Substitutions in a minibinder against a bacterial DUF2267 protein

The target was a bacterial DUF2267 domain-containing protein, and the sequence used may represent just one domain of it. Its site was a surface formed by helices and the loops beside them.

Target sequence: MQQDQFIKQVQNRAHLPSRGDAEVATRAVLETLAERLAGNEAFQAAAQLPKGLAAYLQHEYAGTATKYTLDEFFQMVSQREGVELPQAVDHTRVVIEVLGEAISQGEINDIKVQLPPEFDAIFAGSQGEMKVKA

Starting minibinder, 84 residues: MSAEELLARMREAGERGDLLAFARAAWYLADALVEEGDLELAERAYEEFKRLVEERFPGKPFLLKVHSSEYEEVRRRIEERRAQ

All structures and outcomes here were computed rather than measured, so every effect on binding is a prediction.

At the start, helix 2 of the binder lay along the target stretch from N109 to D120. The binder's helix 4 met target D110, V113, Q114 and K67, and a binder loop supplied K60, which paired with target D110. Each step made one or two substitutions in the parent sequence, meaning the best design up to that point, and was judged against it.

The first step was F62M, in helix 4. Against the target, this variant was predicted to perform on par with the parent sequence, which was kept. Phenylalanine had rested against target D110, V113 and Q114. Methionine retained D110 and Q114 but lost V113, while binder R24 gained a hydrogen bond to the backbone of target L115. The aromatic ring apparently offered little that a flexible nonpolar chain could not.

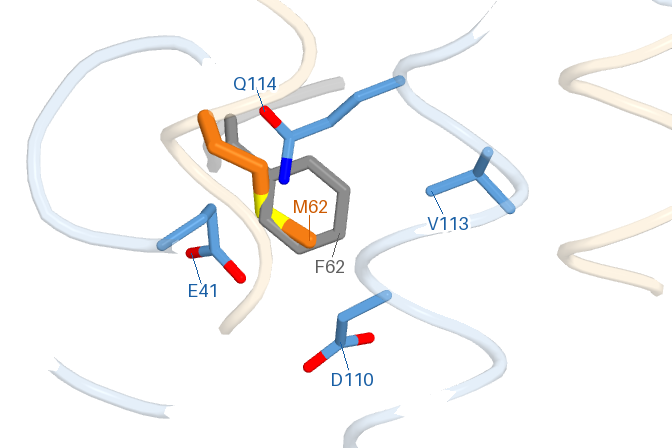
F62M beside target E41, D110, V113 and Q114, with the old side chain in gray, the new one in orange and target residues in blue. Dashes in these pictures mark polar contacts in a single prediction; some don't hold up in repeat predictions, and the text doesn't count them.

Consider R24L, in helix 2. Relative to the parent sequence, predicted affinity was lowered, so R24 stayed. Arginine had leaned on target P117 and formed a salt bridge with target D120. Leucine cannot pair with a carboxylate, which may explain the loss, although the variant could not be placed reliably enough to read its contacts.

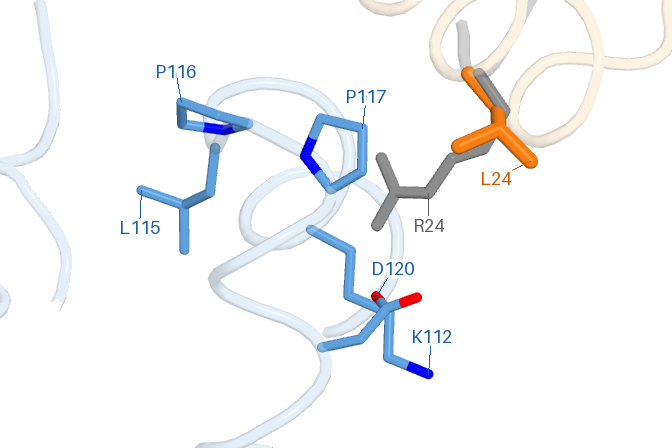
R24L with target K112, L115, P116, P117 and D120.

For the F62N variant, the modeled interface bound better, and this became the parent sequence. Whereas phenylalanine had faced target D110, V113 and Q114, asparagine sat against target G39 and made hydrogen bonds with N40, including its backbone, and with E41. Elsewhere, binder W27 gained packing with target Q114, and binder K60 with target D110. A small amide can both donate and accept hydrogen bonds, which probably suited this polar junction of loop and helix.

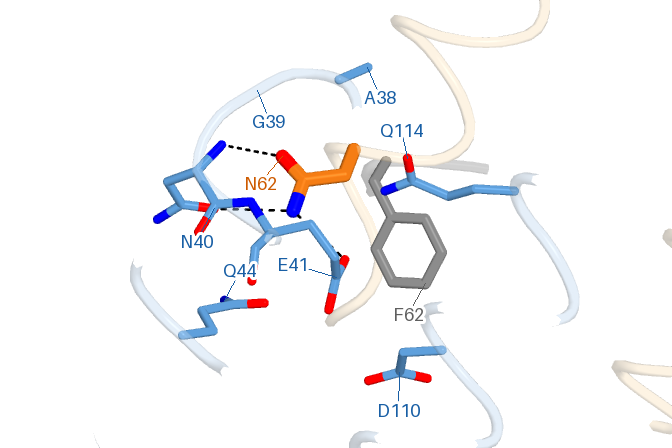
F62N among target A38, G39, N40, E41, Q44, D110 and Q114.

When N62W was made, predicted binding went down, and asparagine was retained. Tryptophan returned to target D110, V113 and Q114, giving up the hydrogen bonds to N40 and E41, and binder K60 lost its packing against target D110. A larger ring surface seemed a poor exchange for those polar contacts.

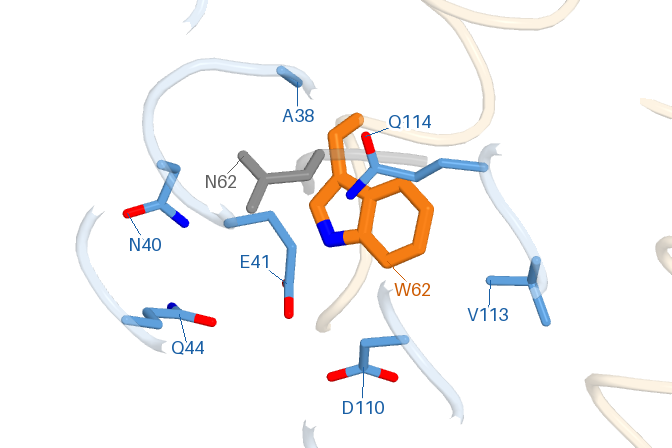
N62W with target residues including N40, E41, D110, V113 and Q114.

The next step combined W27I in helix 2 with E70Q in helix 4. This variant was predicted to perform far worse than the parent sequence and was dropped. W27 had spread across target Q114, L115, P116 and P117 while hydrogen bonding to the backbone of V113 and L115, and binder E70 had formed a salt bridge with target K67. No dependable bound arrangement emerged for the variant. Isoleucine lacks the indole's broad face and NH group, and glutamine lacks the charge, so either substitution could have contributed.

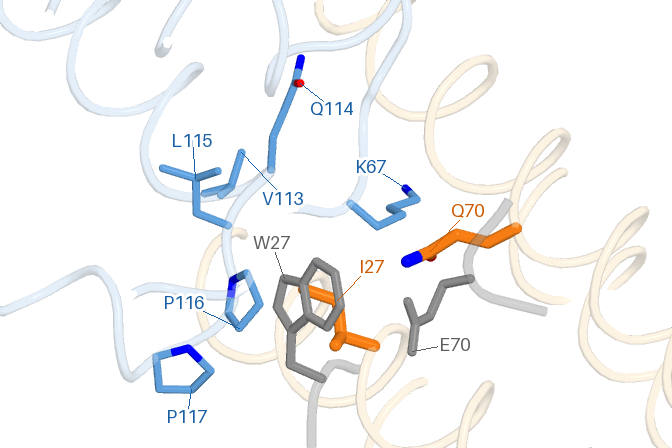
W27I and E70Q with target K67 and the stretch from V113 to P117.

Consider L20A in helix 2 together with E73D in helix 4. Predicted affinity was raised, and both entered the parent sequence. By this stage L20 only grazed target V113, and alanine did the same. E73 had made marginal contact with target K67, whereas aspartate packed against that lysine and formed a salt bridge. The shorter acid may have positioned its charge better, but neither substitution was tried alone, so the gain belonged to the pair.

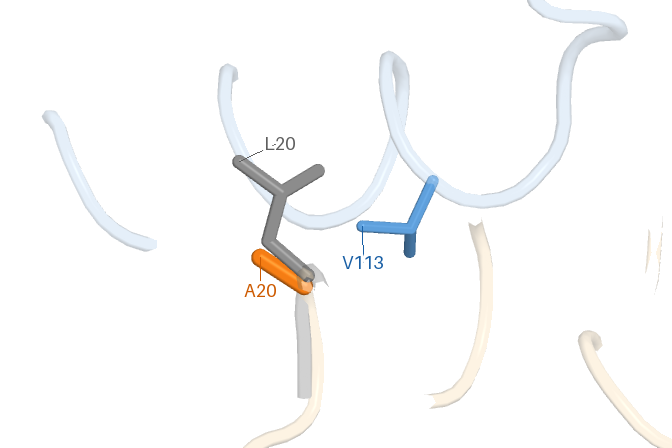
L20A beside target V113.

For the A23W variant, the interface was predicted to bind far worse, and alanine stayed. Its methyl group, on helix 2, had fitted against target V113. With tryptophan there, the binder's position on the target became uncertain. A likely reading is that the two proteins approached too closely at this spot to accommodate a large side chain.

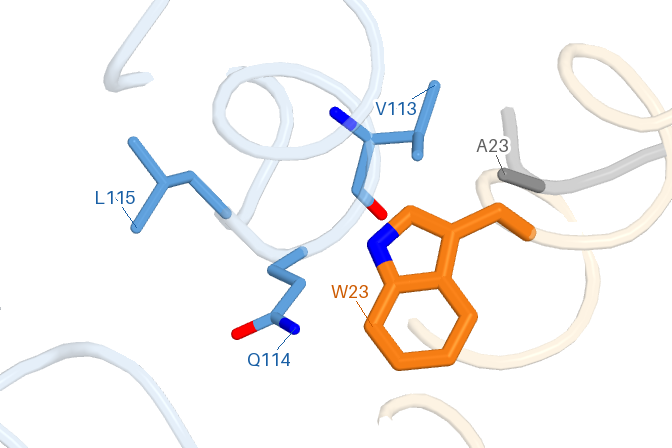
A23W with target V113, Q114 and L115.

With V66F in helix 4, computed binding went down, and the parent sequence stood. Valine had touched target Q114, and phenylalanine kept that contact while also reaching target A38. However, binder S69 lost a backbone hydrogen bond with target K67, and binder D73 lost its salt bridge to the same lysine. The ring may have nudged helix 4 aside, gaining local packing at the expense of polar contacts farther along.

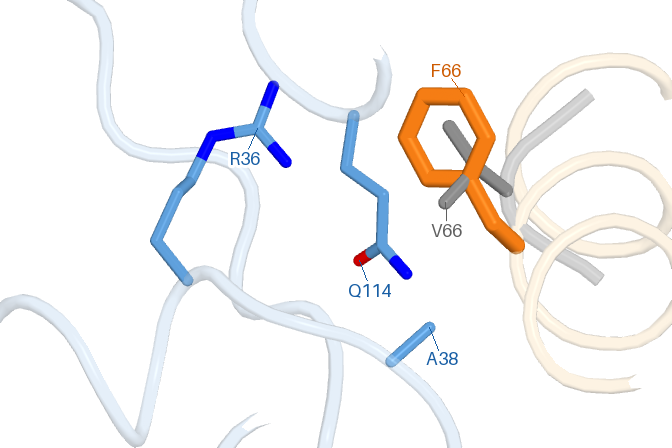
V66F near target R36, A38 and Q114.

Against the target, the R24Q variant was expected to perform worse than the parent sequence, and it was set aside. Glutamine made no lasting contact, where arginine had engaged target P117 and D120. Taken with R24L, this suggested that neither a nonpolar nor a neutral polar side chain could replace arginine's reach and positive charge.

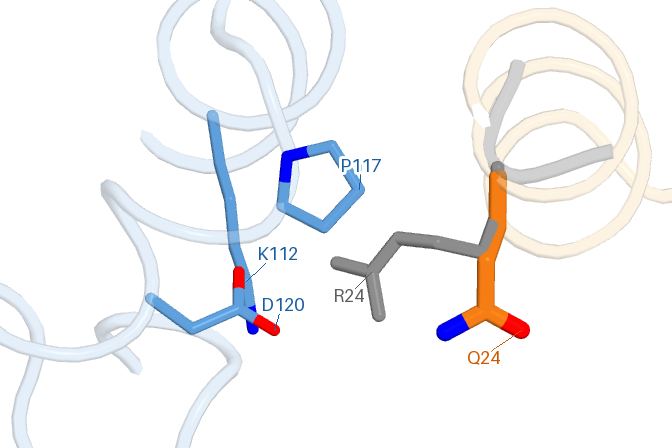
R24Q with target K112, P117 and D120.

Consider K60Y in the loop along with N62H in helix 4. Predicted affinity was sharply lowered, and neither was kept. K60 had provided packing and a salt bridge at target D110, while N62 had engaged target G39, N40 and E41. The variant gave no trustworthy model of the complex. Tyrosine removed a positive charge and histidine replaced an amide with a ring, but this step alone could not separate their effects.

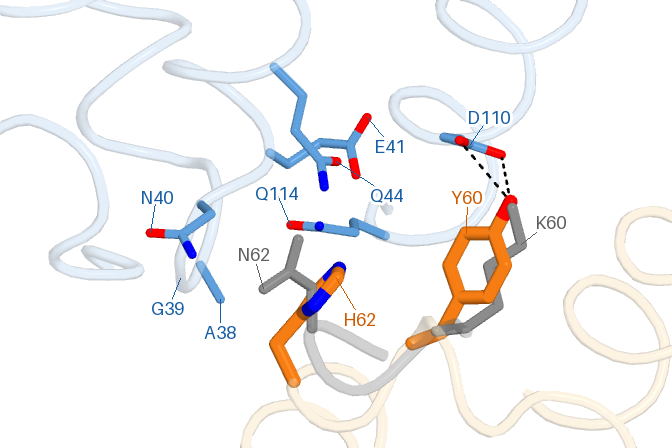
N62H and K60Y with target residues including G39, N40, E41, D110 and Q114.

For N62H by itself, the interface was again predicted to bind far worse, and N62 remained. The binder's placement was unresolved here too, so histidine was sufficient for a large loss and the effect of K60Y stayed unknown. Histidine can form hydrogen bonds, but its ring presumably could not reproduce asparagine's fit against target G39, N40 and E41. Polarity alone did not appear to be enough.

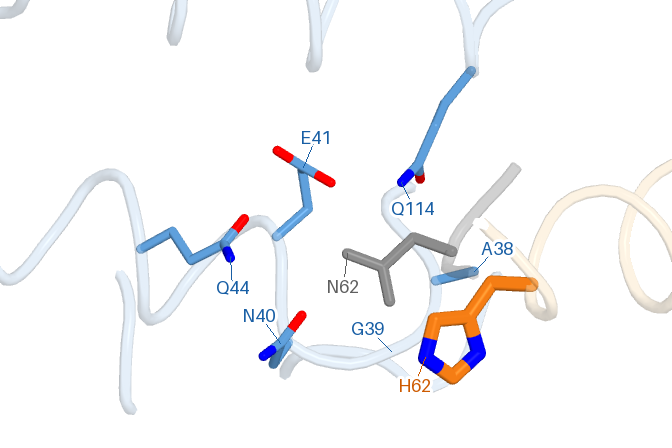
N62H among target A38, G39, N40, E41, Q44 and Q114.

When A23I and N62H were made together, predicted binding went down steeply, and the pair was discarded. The parent's contacts from A23 to target V113, and from N62 to target G39, N40 and E41, could not be compared with new ones because the bound position was unclear. Since N62H had already caused a large loss by itself, this step revealed little about isoleucine at position 23.

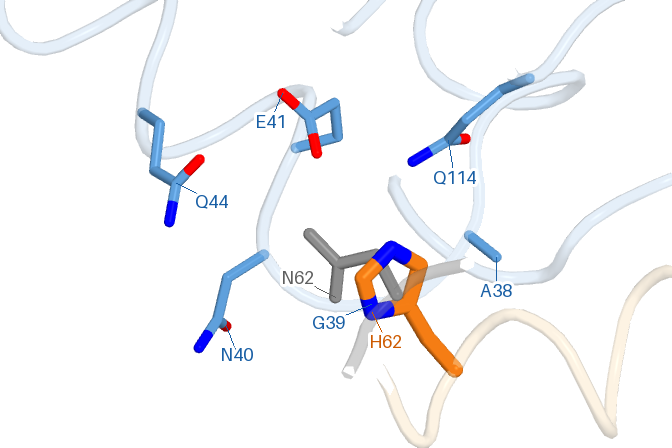
The N62H substitution of this pair, with target A38, G39, N40, E41, Q44 and Q114.

The following step was H67F, in the binder's helix 4. This variant was predicted to perform better than the parent sequence and replaced it. Neither histidine nor phenylalanine held a consistent contact with the target, though binder N62 gained packing against target E41. The effect may have been indirect, perhaps through the way helix 4 settled within the binder, but the contacts did not establish a cause.

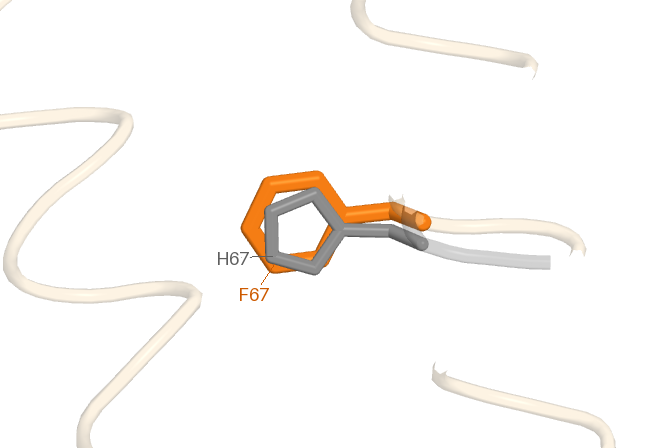
H67F in the binder, with no target residue close enough to be drawn.

Consider A30G in helix 2 with R56K in helix 3. Predicted affinity was neither appreciably raised nor lowered, and the parent sequence was left alone. Neither position engaged the target steadily before or after. Glycine tends to destabilize helices, but no net cost showed when it accompanied this conservative exchange of basic residues.

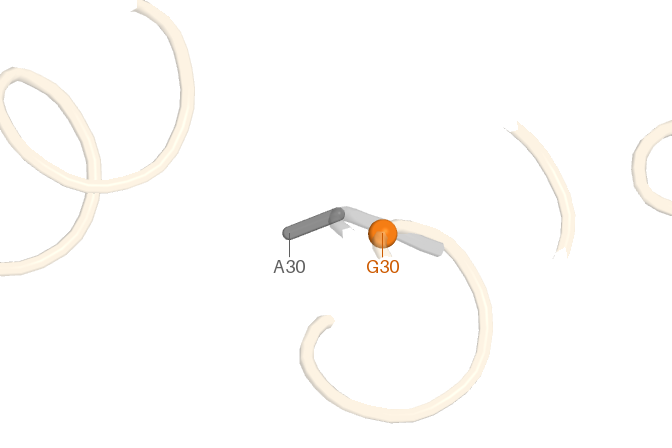
A30G, with no target residue near enough to appear.

For the variant carrying R24G and K60R, the modeled interface bound worse, so both were dropped. Glycine lost the contacts that R24 had made with target P117 and D120. Arginine at position 60 preserved the salt bridge to target D110, though without lysine's packing. The decline was consistent with the earlier replacements of R24, but a contribution from K60R could not be excluded.

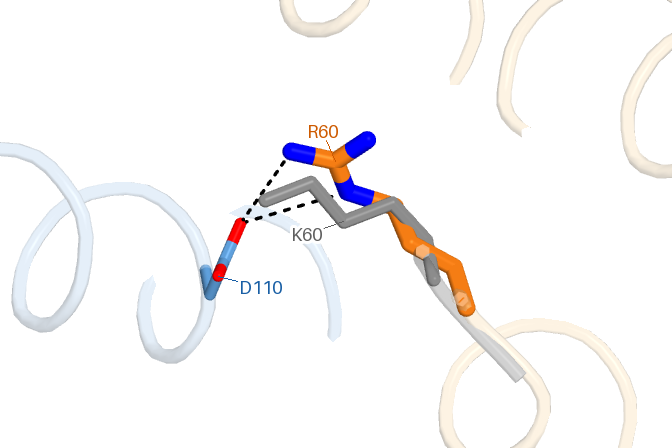
K60R beside target D110.

When A8R was made in helix 1, predicted binding stayed about where it was, and the substitution was not carried forward. Neither alanine nor arginine had a persistent partner on the target. The added bulk and charge were probably tolerated because they lay outside the interface.

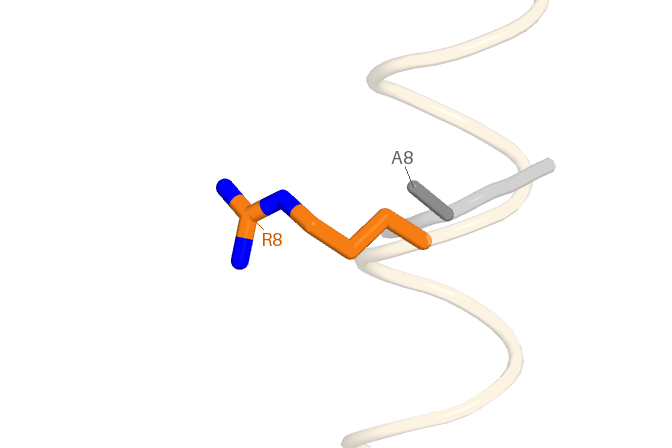
A8R, with no target residue within drawing distance.

Against the target, the A23R variant was predicted to perform far worse than the parent sequence, which again kept its alanine. Arginine maintained the contact with target V113 and added hydrogen bonds to the backbone of target K112, L115 and P116, plus a salt bridge with D120. Yet binder W27 lost its hydrogen bond to the backbone of target V113, and binder K60 lost its packing with target D110. As with A23W, a large side chain seemed to disrupt a close fit, and the new contacts did not compensate.

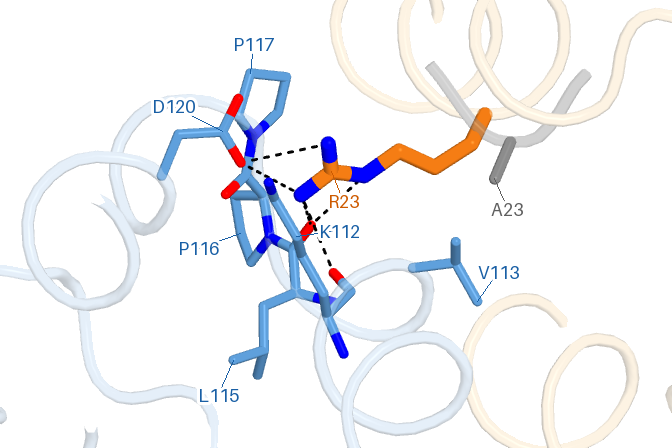
A23R with target K112, V113, L115, P116, P117 and D120.

Consider D73Y, in helix 4. Computed affinity was lowered, and aspartate was kept. D73 had both packed against target K67 and paired with its charge, whereas tyrosine found no stable contact. The backbone hydrogen bond between binder S69 and target K67 also disappeared. This suggested that the acid helped hold that part of the helix against the target loop.

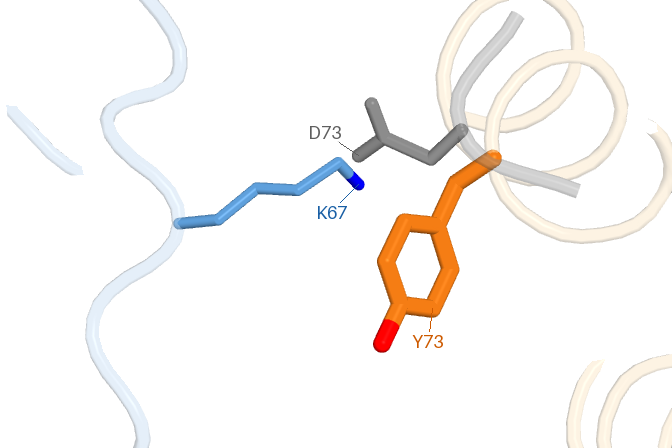
D73Y beside target K67.

For the variant combining N62F and D73S, the interface was predicted to bind worse, and the parent sequence was unchanged. Phenylalanine lay against target E41, D110, V113 and Q114 but lacked asparagine's hydrogen bonds to N40 and E41. Serine only brushed target K67, without aspartate's salt bridge, and binder L63 lost contact with target V113. Both substitutions removed polar interactions that earlier steps had favored, though their shares in the loss could not be assigned.

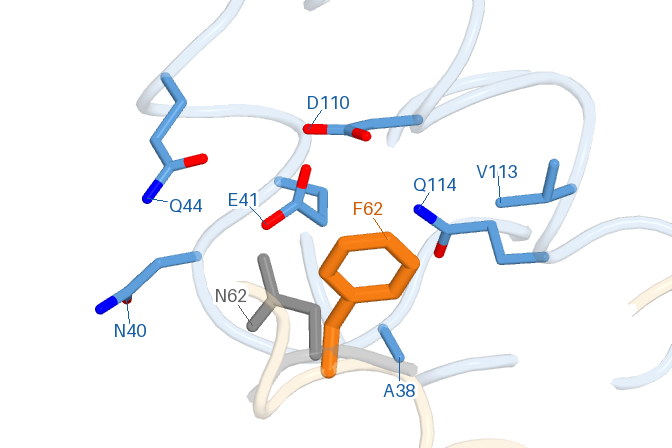
N62F with target residues including N40, E41, D110, V113 and Q114.

The best design overall carried L20A, F62N, H67F and E73D. It was predicted to bind far better than the starting minibinder, and its interface was modeled with confidence.

Final sequence: MSAEELLARMREAGERGDLAAFARAAWYLADALVEEGDLELAERAYEEFKRLVEERFPGKPNLLKVFSSEYEDVRRRIEERRAQ

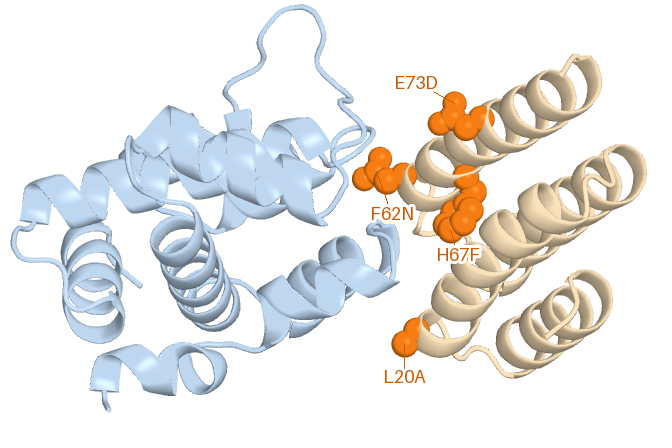
The whole final complex, with the target in pale blue, the binder in pale orange and the side chains that differ from the start as orange spheres.

Taken together, the predictions favored a close fit over target V113 to P117, bordered by well-matched polar contacts. On binder helix 2, this meant a small residue at position 23 against target V113, and arginine at 24 reaching target P117 and D120. Tryptophan at 27 supplied broad packing and hydrogen bonds to the target backbone, although it was only ever replaced as part of a pair. Binder L19, Y28, L63, K65 and V66 completed the packing.

Around that center, the favored design had asparagine at 62 for target G39, N40 and E41, lysine at 60 for target D110, and S69, E70 and D73 gathered about target K67. Phenylalanine was preferred to histidine at binder position 67 despite making no steady target contact. The predictions argued against bulky side chains at 23, phenylalanine at 66, rings at 62, and removal of the charge at 24 or 73. Above all, they favored keeping the existing hydrogen bonds and salt bridges over adding contacts with a larger side chain.